# Fitting a helical minibinder to a SnoaL-like domain

A surface built mostly from β-strands poses a mixed chemical problem. Nonpolar side chains lie beside hydroxyl groups, charges and backbone atoms, and a binder must cover the first kind without leaving the others short of partners. Here the surface belongs to a bacterial SnoaL-like domain-containing protein, and an 85-residue minibinder meets it with its third and fourth helices. Nothing was assayed: all structures and effects on binding are computed.

Target sequence: MVDIVASVLDAINARDERAFVACFVSDGAIVDGDDRFAGARQLRLWFDTEVRRPNAVVSMLARSRSDDVDVLTWEWDCRSFHDERVQFCTLALVSTRRDLVASIEFRAARSWPSDPLRPRPLDGWLEDPL

Starting binder: MDELRKIYEKIRRFKDKFESPEEILEFLQEMAEELKPVVPPKYADFLEAQAELIEEAKNNKSMLRALYDTLERLVAVILRREEEQ

A model of the two together, with the target as the first chain:
């Protein structure tokens, strides 16, 4: 079995949304500040907003474990946000179930690069015009 | 100039010497305060988030140990990057 945390990072860096979602259990979630993205549809929204739009690249600087939770440091390099390159580190708490990600909780004082048009996960999708 | 290296050596010297959650908590709180003025700004949000989790984990030795381990590794990475510049 490949390390599922490494698989998440690989999927992000490859822009492989299907592989990214496949890393999670069916009710798997990302918690990002006050926002929760649960299930495949909301995980795809998070991926589009936080990985594709800012053209993000991630690397894992540190990894430790407490009981069944991985305690990680991730470095984000957001290369195309408002014509600016933004770098920051997050603490990530990863829980697994049946060798898949049950949750990733990001702990950072600042959220991801700000985007005032960013949709909220519970308030709906961006809908493309027909 | 050498403040980051001194902090790193302090962190390394106390590895595996803690017996209680209180000892780990106090050490981590001290190190977070000492690191804030000496690390590059892109690590500031991490240190603040870690300080919050340290407090949340004050009675959880296993989590405090994990936070210690991730801090030690991060400081080692920062120190190596600063020496390469």
């Amino acid at each position: 079995m490949v390390d599922i945390v490494a698989s998440v990072l690989d999927a992000i860096n490859a822009r492989d949304e299907r592989a990214f979602v496949a890393c999670f259990v069916s009710d798997g979630a990302i918690v990002d500040g006050d926002d929760r993205f649960a299930g495949a549809r909301q995980l795809r929204l998070w991926f589009d907003t936080e990985v594709r739009r800012p053209n993000a690249v991630v690397s894992m600087l540190a990894r430790s474990r407490s009981d069944d939770v991985d305690v990680l440091t991730w470095e984000w390099d957001c290369r195309s946000f408002h014509d600016e390159r933004v770098q920051f580190c997050t603490l990530a708490l990863v829980s697994t179930r049946r060798d898949l990600v049950a949750s990733i909780e990001f702990r950072a004082a600042r959220s991801w690069p700000s985007d005032p048009l960013r949709p909220r996960p519970l308030d709906g999708w961006l809908e493309d015009p027909l | 100039m050498d403040e980051l290296r001194k902090i790193y050596e302090k962190i390394r010297r106390f590895k595996d010497k803690f017996e209680s959650p209180e000892e780990i908590l106090e050490f981590l709180q001290e190190m977070a305060e000492e690191l804030k003025p000496v690390v590059p700004p892109k690590y500031a949000d991490f240190l603040e988030a870690q300080a919050e989790l340290i407090e949340e984990a004050k009675n959880n030795k296993s989590m405090l140990r994990a936070l210690y381990d991730t801090l030690e590794r991060l400081v080692a990475v920062i120190l190596r990057r600063e020496e390469e510049q």

Each variant is made from the working design, the best so far, and compared with it. Target residues are labelled as such; all others are the binder's.

## 1. F46V

Phe46, on helix 3, lies against target Thr73, Cys89, Thr90 and Leu91. F46V, which trades its ring for a small branched group, is predicted to impair binding and is set aside. Valine keeps the rest of the patch but cannot reach target Thr73, and contacts along helix 4 shift. The reduced coverage probably matters in this background.

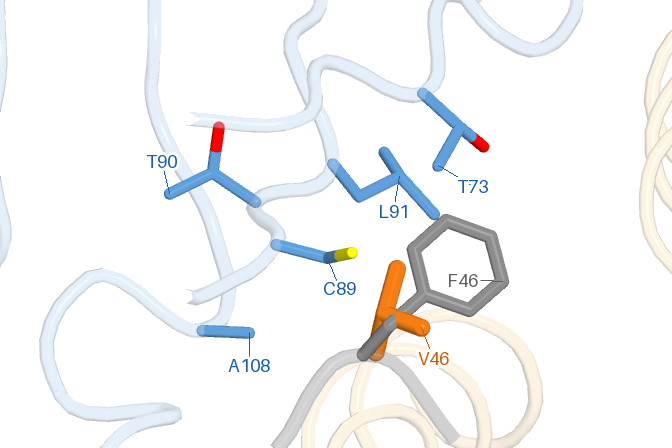
F46V beside target Thr73, Cys89, Thr90 and Leu91, with the old side chain gray, the new one orange and target residues blue. The close-ups each come from a single predicted structure, whose polar contacts are dashed; the text follows the consensus of the predictions, so the two can differ.

## 2. R81N

Arg81, on helix 4, forms a salt bridge with target Glu75. The computed effect of R81N is unfavorable, and it is not kept. The short, neutral asparagine finds no lasting partner, while Asp69 and Thr70 also lose their hold on target Ser64 and Val71. The bridge may help steady helix 4 in this design.

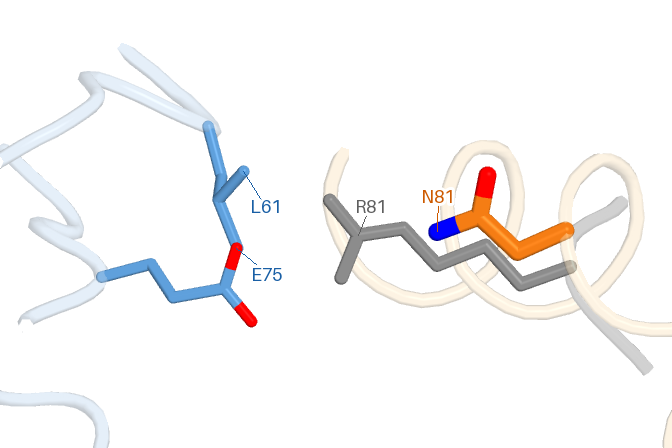
R81N with target Leu61 and Glu75.

## 3. K42A and E56V

On helix 3, Lys42 pairs with target Glu75 and touches target Gln87, while Glu56 pairs with target Arg107. With K42A and E56V, the binder is expected to bind far less avidly, so both are dropped. Alanine only grazes target Gln87, and valine makes no persistent contact. Losing the charge pairs is a likely cause, though their shares cannot be separated.

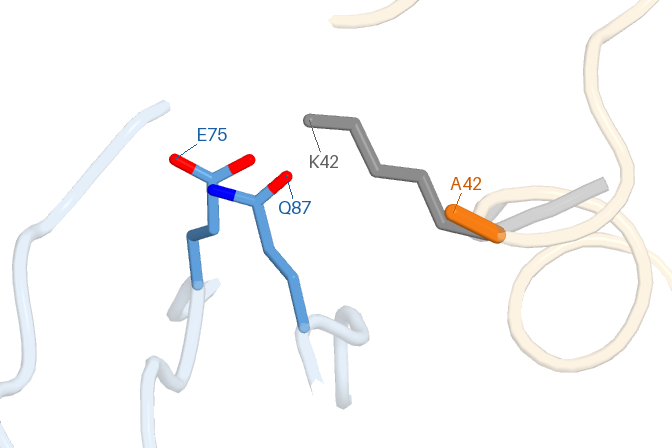
K42A with target Glu75 and Gln87.

## 4. M63A

Met63, on helix 4, rests against target Ser66 and Val71, and its backbone hydrogen-bonds to that serine. Carrying M63A, the binder is predicted to be weaker than the working design, which stands. The backbone bond survives but the packing disappears, suggesting that methionine's long, flexible side chain supplies useful nonpolar contact.

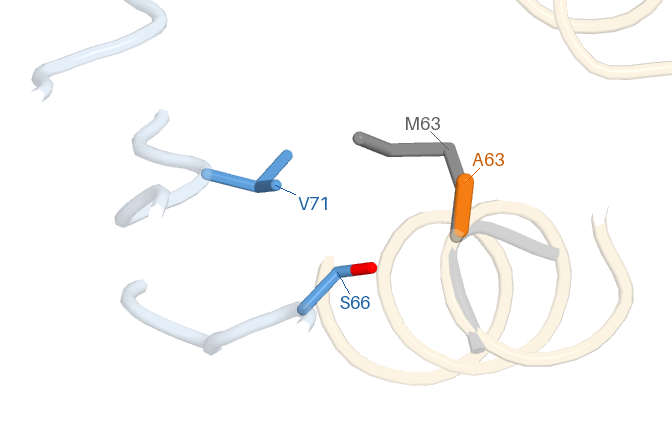
M63A with target Ser66 and Val71.

## 5. R73K

Arg73, on helix 4, leans on target Ala62. R73K preserves the charge, leaves predicted binding about where it was, and is not adopted. Lysine touches the same alanine and adds a hydrogen bond to the backbone of target Arg63. That bond may gain little because it replaces one with water.

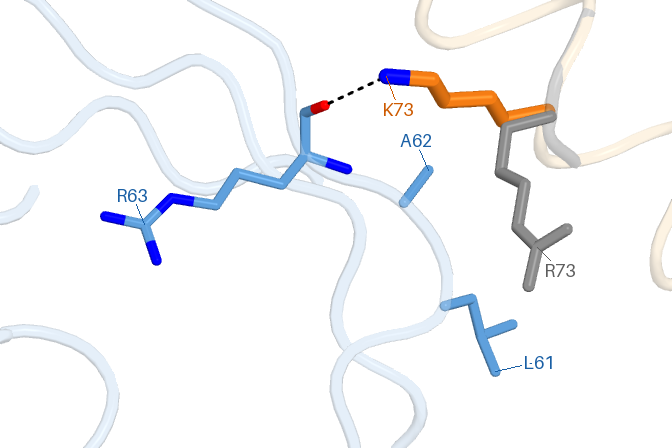
R73K with target Leu61, Ala62 and Arg63.

## 6. F46V and S62D

Phe46 covers the patch around target Cys89, and Ser62, on helix 4, hydrogen-bonds to target Ser66. The modelled effect of F46V with S62D is strongly unfavorable, and the pair is discarded. Valine again misses target Thr73, while aspartate gives up the serine's bond and sits near the like charge of target Asp67. Since F46V alone costs less in the same background, S62D probably adds a penalty, plausibly through repulsion.

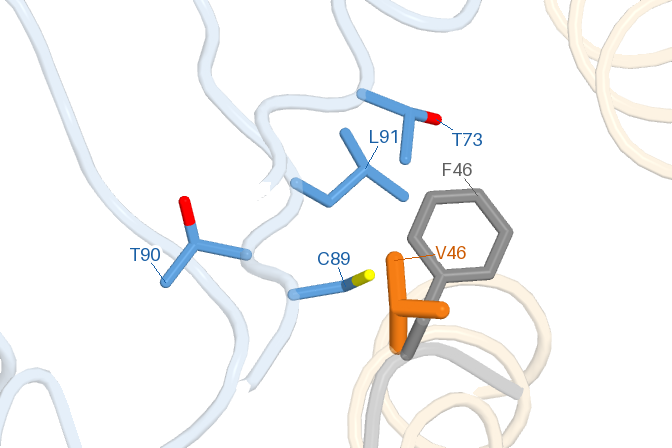
F46V with target Thr73, Cys89, Thr90 and Leu91.

## 7. T70N

Thr70, midway along helix 4, touches target Val71. With T70N, the binder is predicted to bind more avidly, and this variant becomes the working design. Asparagine retains the contact and hydrogen-bonds to target Thr73 and the backbone of target Val71. Ala66 also gains a backbone bond to target Ser64, as Asp69 loses its bond there. An amide both donates and accepts hydrogen bonds, and this one seems to reach polar groups that threonine leaves unused.

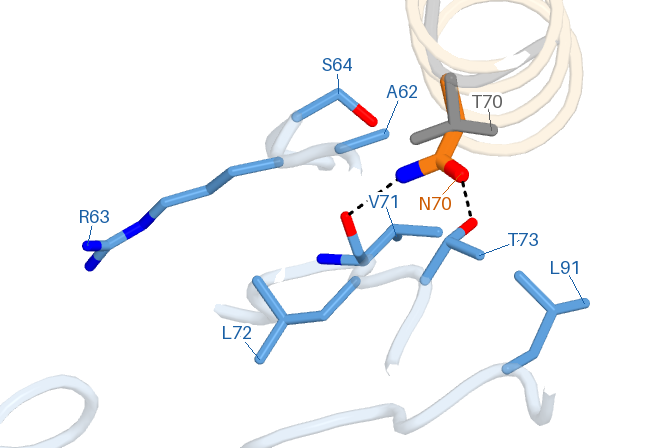
T70N among target Ser64, Val71, Leu72 and Thr73.

## 8. F46V with Asn70 in place

Phe46 still spans target Thr73, Cys89, Thr90 and Leu91. Carrying F46V, the binder is now predicted to be about as strong as the working design, which keeps its phenylalanine. Valine loses target Thr73 as before, but Leu74 now touches it, and Asp45 settles against target Ala109 and Arg110. With Asn70 also engaging that threonine, the ring may be less necessary. A mutation's cost can depend on its neighbors.

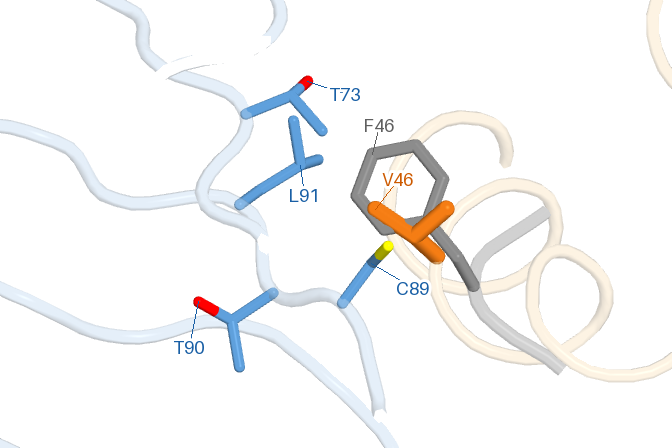
F46V in the Asn70 background, with target Thr73, Cys89, Thr90 and Leu91.

## 9. N70H

Asn70 bonds to target Thr73 and the backbone of target Val71. N70H is computed to impair binding severely and is rejected. Histidine keeps those bonds and extends to target Ala62, Ser64 and Leu72. However, Met63 and Ala66 both leave target Val71, and Ala66 loses its backbone bond to target Ser64. The bulkier ring probably makes its contacts by displacing the neighboring turns of helix.

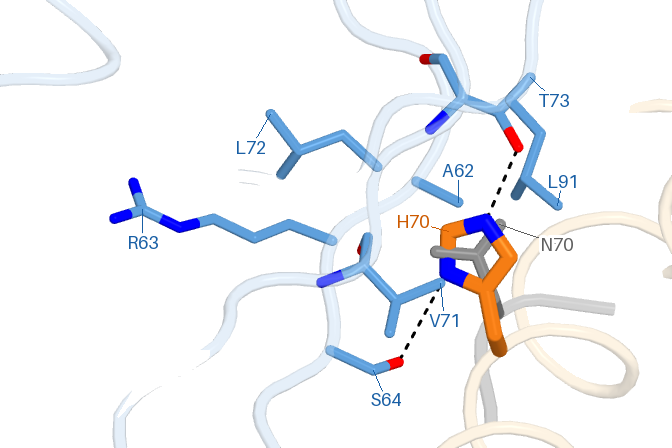
N70H among target Ala62, Ser64, Val71, Leu72 and Thr73.

## 10. Q50K and S62R

Gln50, on helix 3, lies against target Leu91, and Ser62 bonds to target Ser66. The predicted effect of Q50K with S62R is strongly unfavorable; neither is retained. Lysine scarcely meets the leucine. Arginine bonds to target Ser66 through its backbone and forms a salt bridge with target Asp67. Lost packing, or a charge beside a nonpolar patch, could outweigh that bridge, but arginine might itself fit poorly.

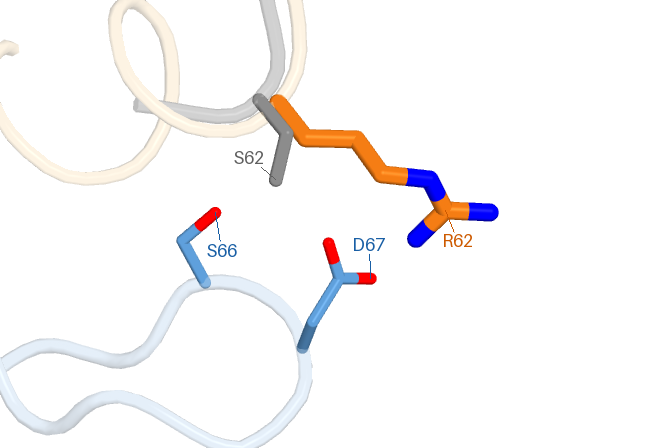
S62R with target Ser66 and Asp67.

## 11. A49F

Ala49, on helix 3, touches target Ala108 and Ala109. With A49F, the binder is expected to bind much as before, so alanine stays. The ring additionally reaches target Arg107, while Leu53 parts from target Leu93. There appears to be room for bulk here, with one contact perhaps offsetting the other.

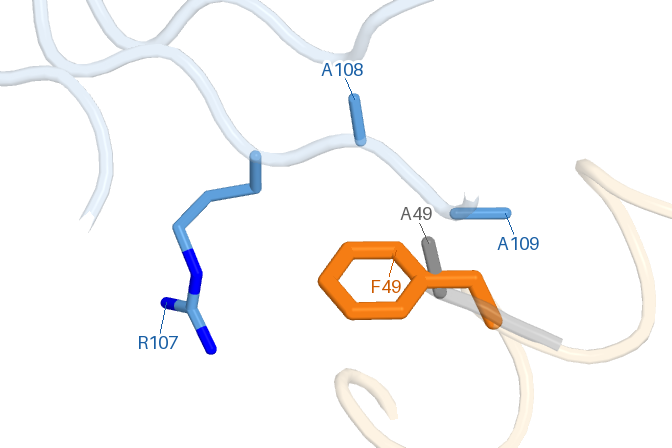
A49F with target Arg107, Ala108 and Ala109.

## 12. R73A

Arg73 still adjoins target Ala62. Carrying R73A, the binder is modelled as essentially no different, and the working design is unchanged. Even a methyl group maintains the contact. Together with the lysine result, this suggests that neither length nor positive charge is needed here.

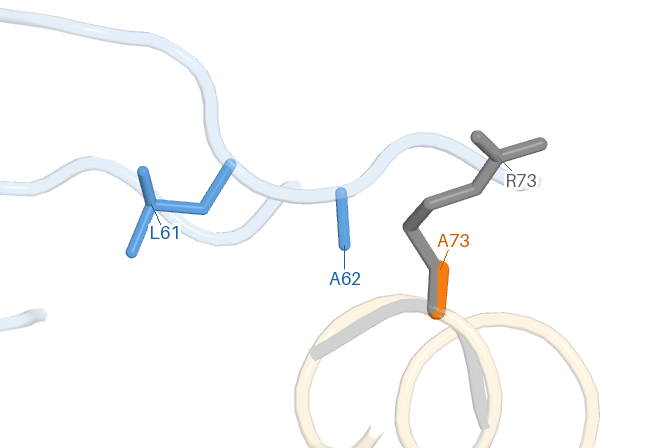
R73A with target Leu61 and Ala62.

## 13. E56R and N70D

Glu56 pairs with target Arg107, and Asn70 bonds to target Val71 and Thr73. E56R with N70D is predicted to impair binding greatly, and both are abandoned. No reliable bound arrangement emerges, so new contacts cannot be described. On chemical grounds, Arg56 would face a like charge, and Asp70 would bring a charge into the interface while losing the amide's ability to donate hydrogen bonds. Either could be responsible.

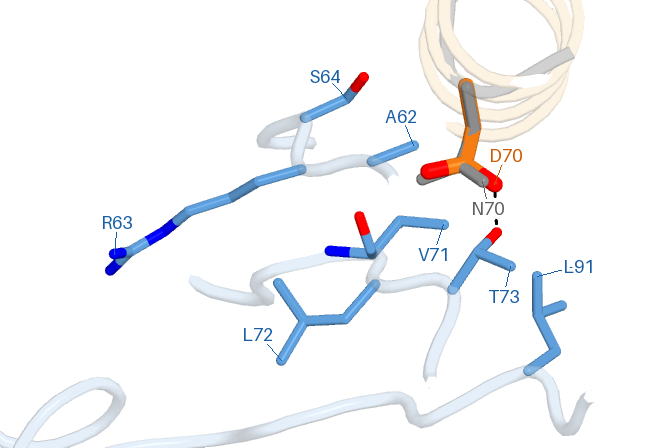
N70D among target Ser64, Val71, Leu72 and Thr73.

## 14. E56Q and A66V

Glu56 has its bridge to target Arg107. Ala66, on helix 4, nestles against target Arg65, Ser66 and Val71, with a backbone bond to target Ser64. The computed effect of E56Q with A66V is strongly unfavorable, and the working design stands. Glutamine reduces the bridge to a hydrogen bond. Valine touches target Ser64, Ser66 and Val71, but the backbone bond is gone and Met63 loses its hold. Crowding and the lost charge may both contribute.

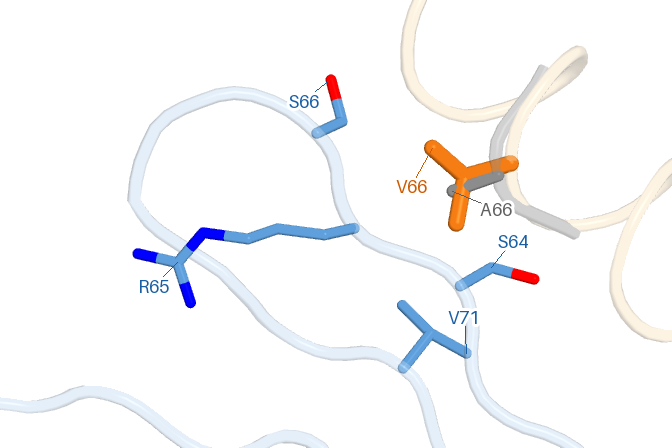
A66V with target Ser64, Arg65, Ser66 and Val71.

## 15. D69S

Asp69, on helix 4, only brushes target Ser64. With D69S, the binder is predicted to bind less avidly, so aspartate stays. Serine makes the same marginal contact, and the interface offers no explanation for the loss.

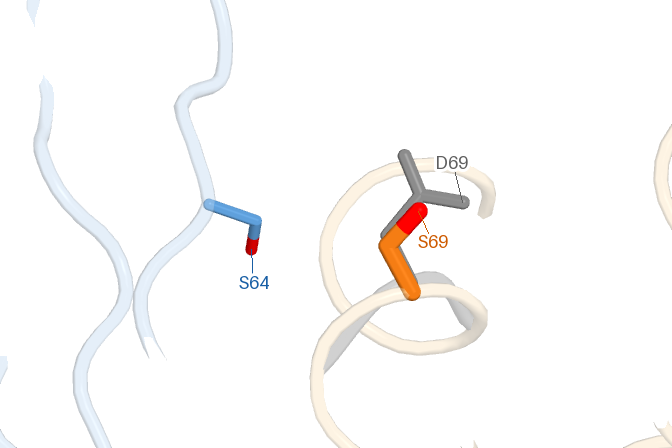
D69S with target Ser64.

## 16. P41Q

Pro41, at the start of helix 3, has no sustained contact with the target. Carrying P41Q, the binder is predicted to be stronger, and the mutation joins T70N in the working design. Glutamine also stays clear of the target. Elsewhere, Phe46 gains target Ala108, Leu53 moves from target Leu91 to Arg107, and Asn70 bonds to target Ser64. The benefit is presumably indirect: removing proline's backbone constraint may let the helices seat differently.

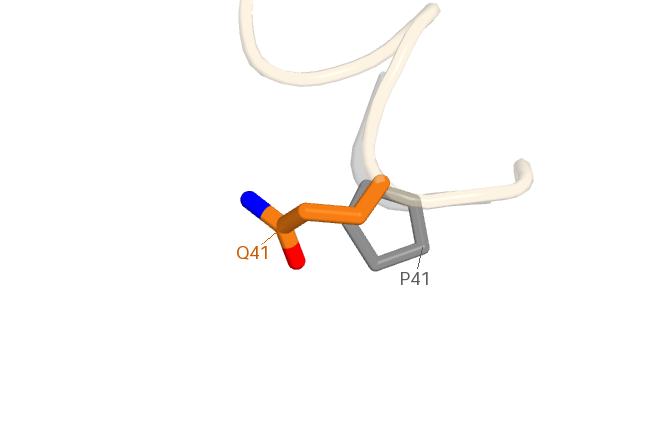
P41Q, with no target residue near enough to draw.

## 17. A66K

Ala66 fits against target Ser66 and Val71, its backbone bonded to target Ser64. A66K is predicted to impair binding sharply and is not kept. Lysine forms a salt bridge with target Asp68 and hydrogen-bonds to target Ser66 and the backbone of target Val69. Yet the bond to target Ser64 disappears, as does that between Ser62 and target Ser66. Valine here also lost the backbone bond, so a small residue probably lets the helix approach properly.

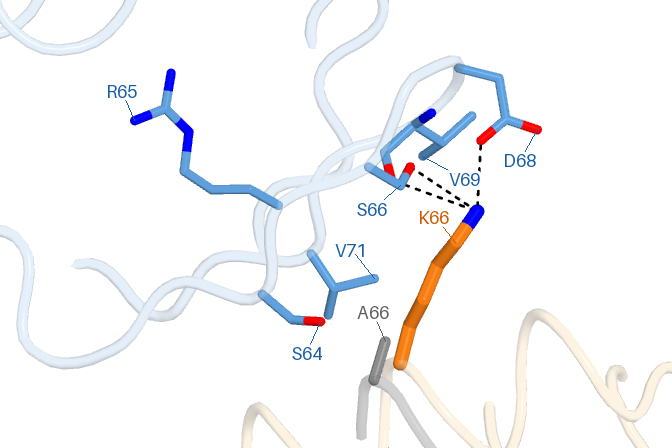
A66K with target Ser64, Ser66, Asp68, Val69 and Val71.

## 18. L53A and R73Q

Leu53, on helix 3, rests on target Arg107, and Arg73 on target Ala62. The modelled effect of L53A with R73Q is favorable, and both enter the working design. Ala53 has only faint contact with target Leu91 and Arg107. Gln73 keeps target Ala62 and bonds to the backbone of target Arg63. Leu67 now meets target Leu91 as Gln50 leaves it, and Asn70 adds a bond to the backbone of target Ser64. Helix 4 may sit better, but neither mutation can be credited alone; lysine made a similar bond from position 73 without predicted benefit.

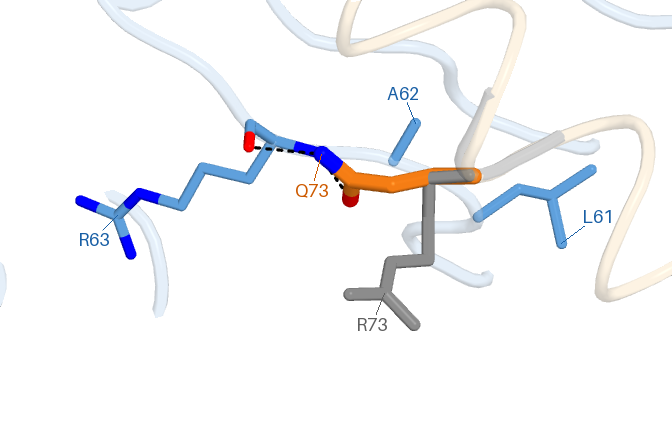
R73Q with target Leu61, Ala62 and Arg63.

## 19. R81N in the current working design

Arg81 still pairs with target Glu75. With R81N, the binder is now expected to bind about as before, and arginine is retained. Asparagine again has no steady partner, and Lys42 loses its bond to target Gln87, but Tyr43 comes to rest against target Glu75. The bridge may matter less now that Asn70 secures helix 4.

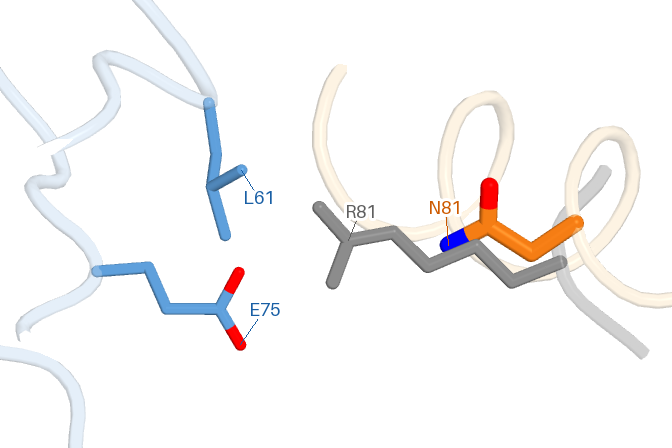
R81N in the updated background, with target Leu61 and Glu75.

## The resulting design

The best design carries P41Q, L53A, T70N and R73Q. It is predicted to bind far better than the starting binder, and its interface is modelled with confidence.

Final sequence: MDELRKIYEKIRRFKDKFESPEEILEFLQEMAEELKPVVPQKYADFLEAQAEAIEEAKNNKSMLRALYDNLEQLVAVILRREEEQ

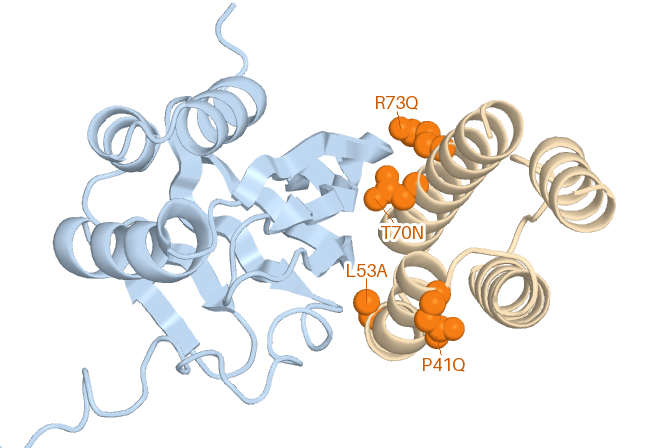
The final complex, with the target pale blue, the binder pale orange and the side chains that differ from the start as orange spheres.

## What this target wants from a binder

The predictions favor a helix 4 that lies close against the strands bearing target Ser64 and Val71. Position 70 does best with a compact, neutral amide, which bonds to target Ser64, Thr73 and nearby backbone. Position 66 favors alanine, and position 63 a long nonpolar side chain such as methionine. Serine at 62 suits target Ser66; both charged replacements belong to variants with much weaker predicted binding.

On helix 3, Phe46 covers the patch around target Cys89 and Leu91, with Tyr43 and helix 4's Leu67 alongside, although valine is tolerated at 46 once Asn70 is present. The predictions also support keeping Lys42 opposite target Glu75 and Glu56 opposite target Arg107, though neither was changed alone. Arg81 helps in the starting design and appears dispensable later. Positions 49 and 73 are permissive, while Gln41 and Asp69 are favored despite little or no direct contact.

The changes to avoid are added bulk at 66 or 70, a shortened side chain at 63, and like charges facing target Asp67 or Arg107. In these models, a new salt bridge or hydrogen bond does not pay if making it unseats the neighboring residues.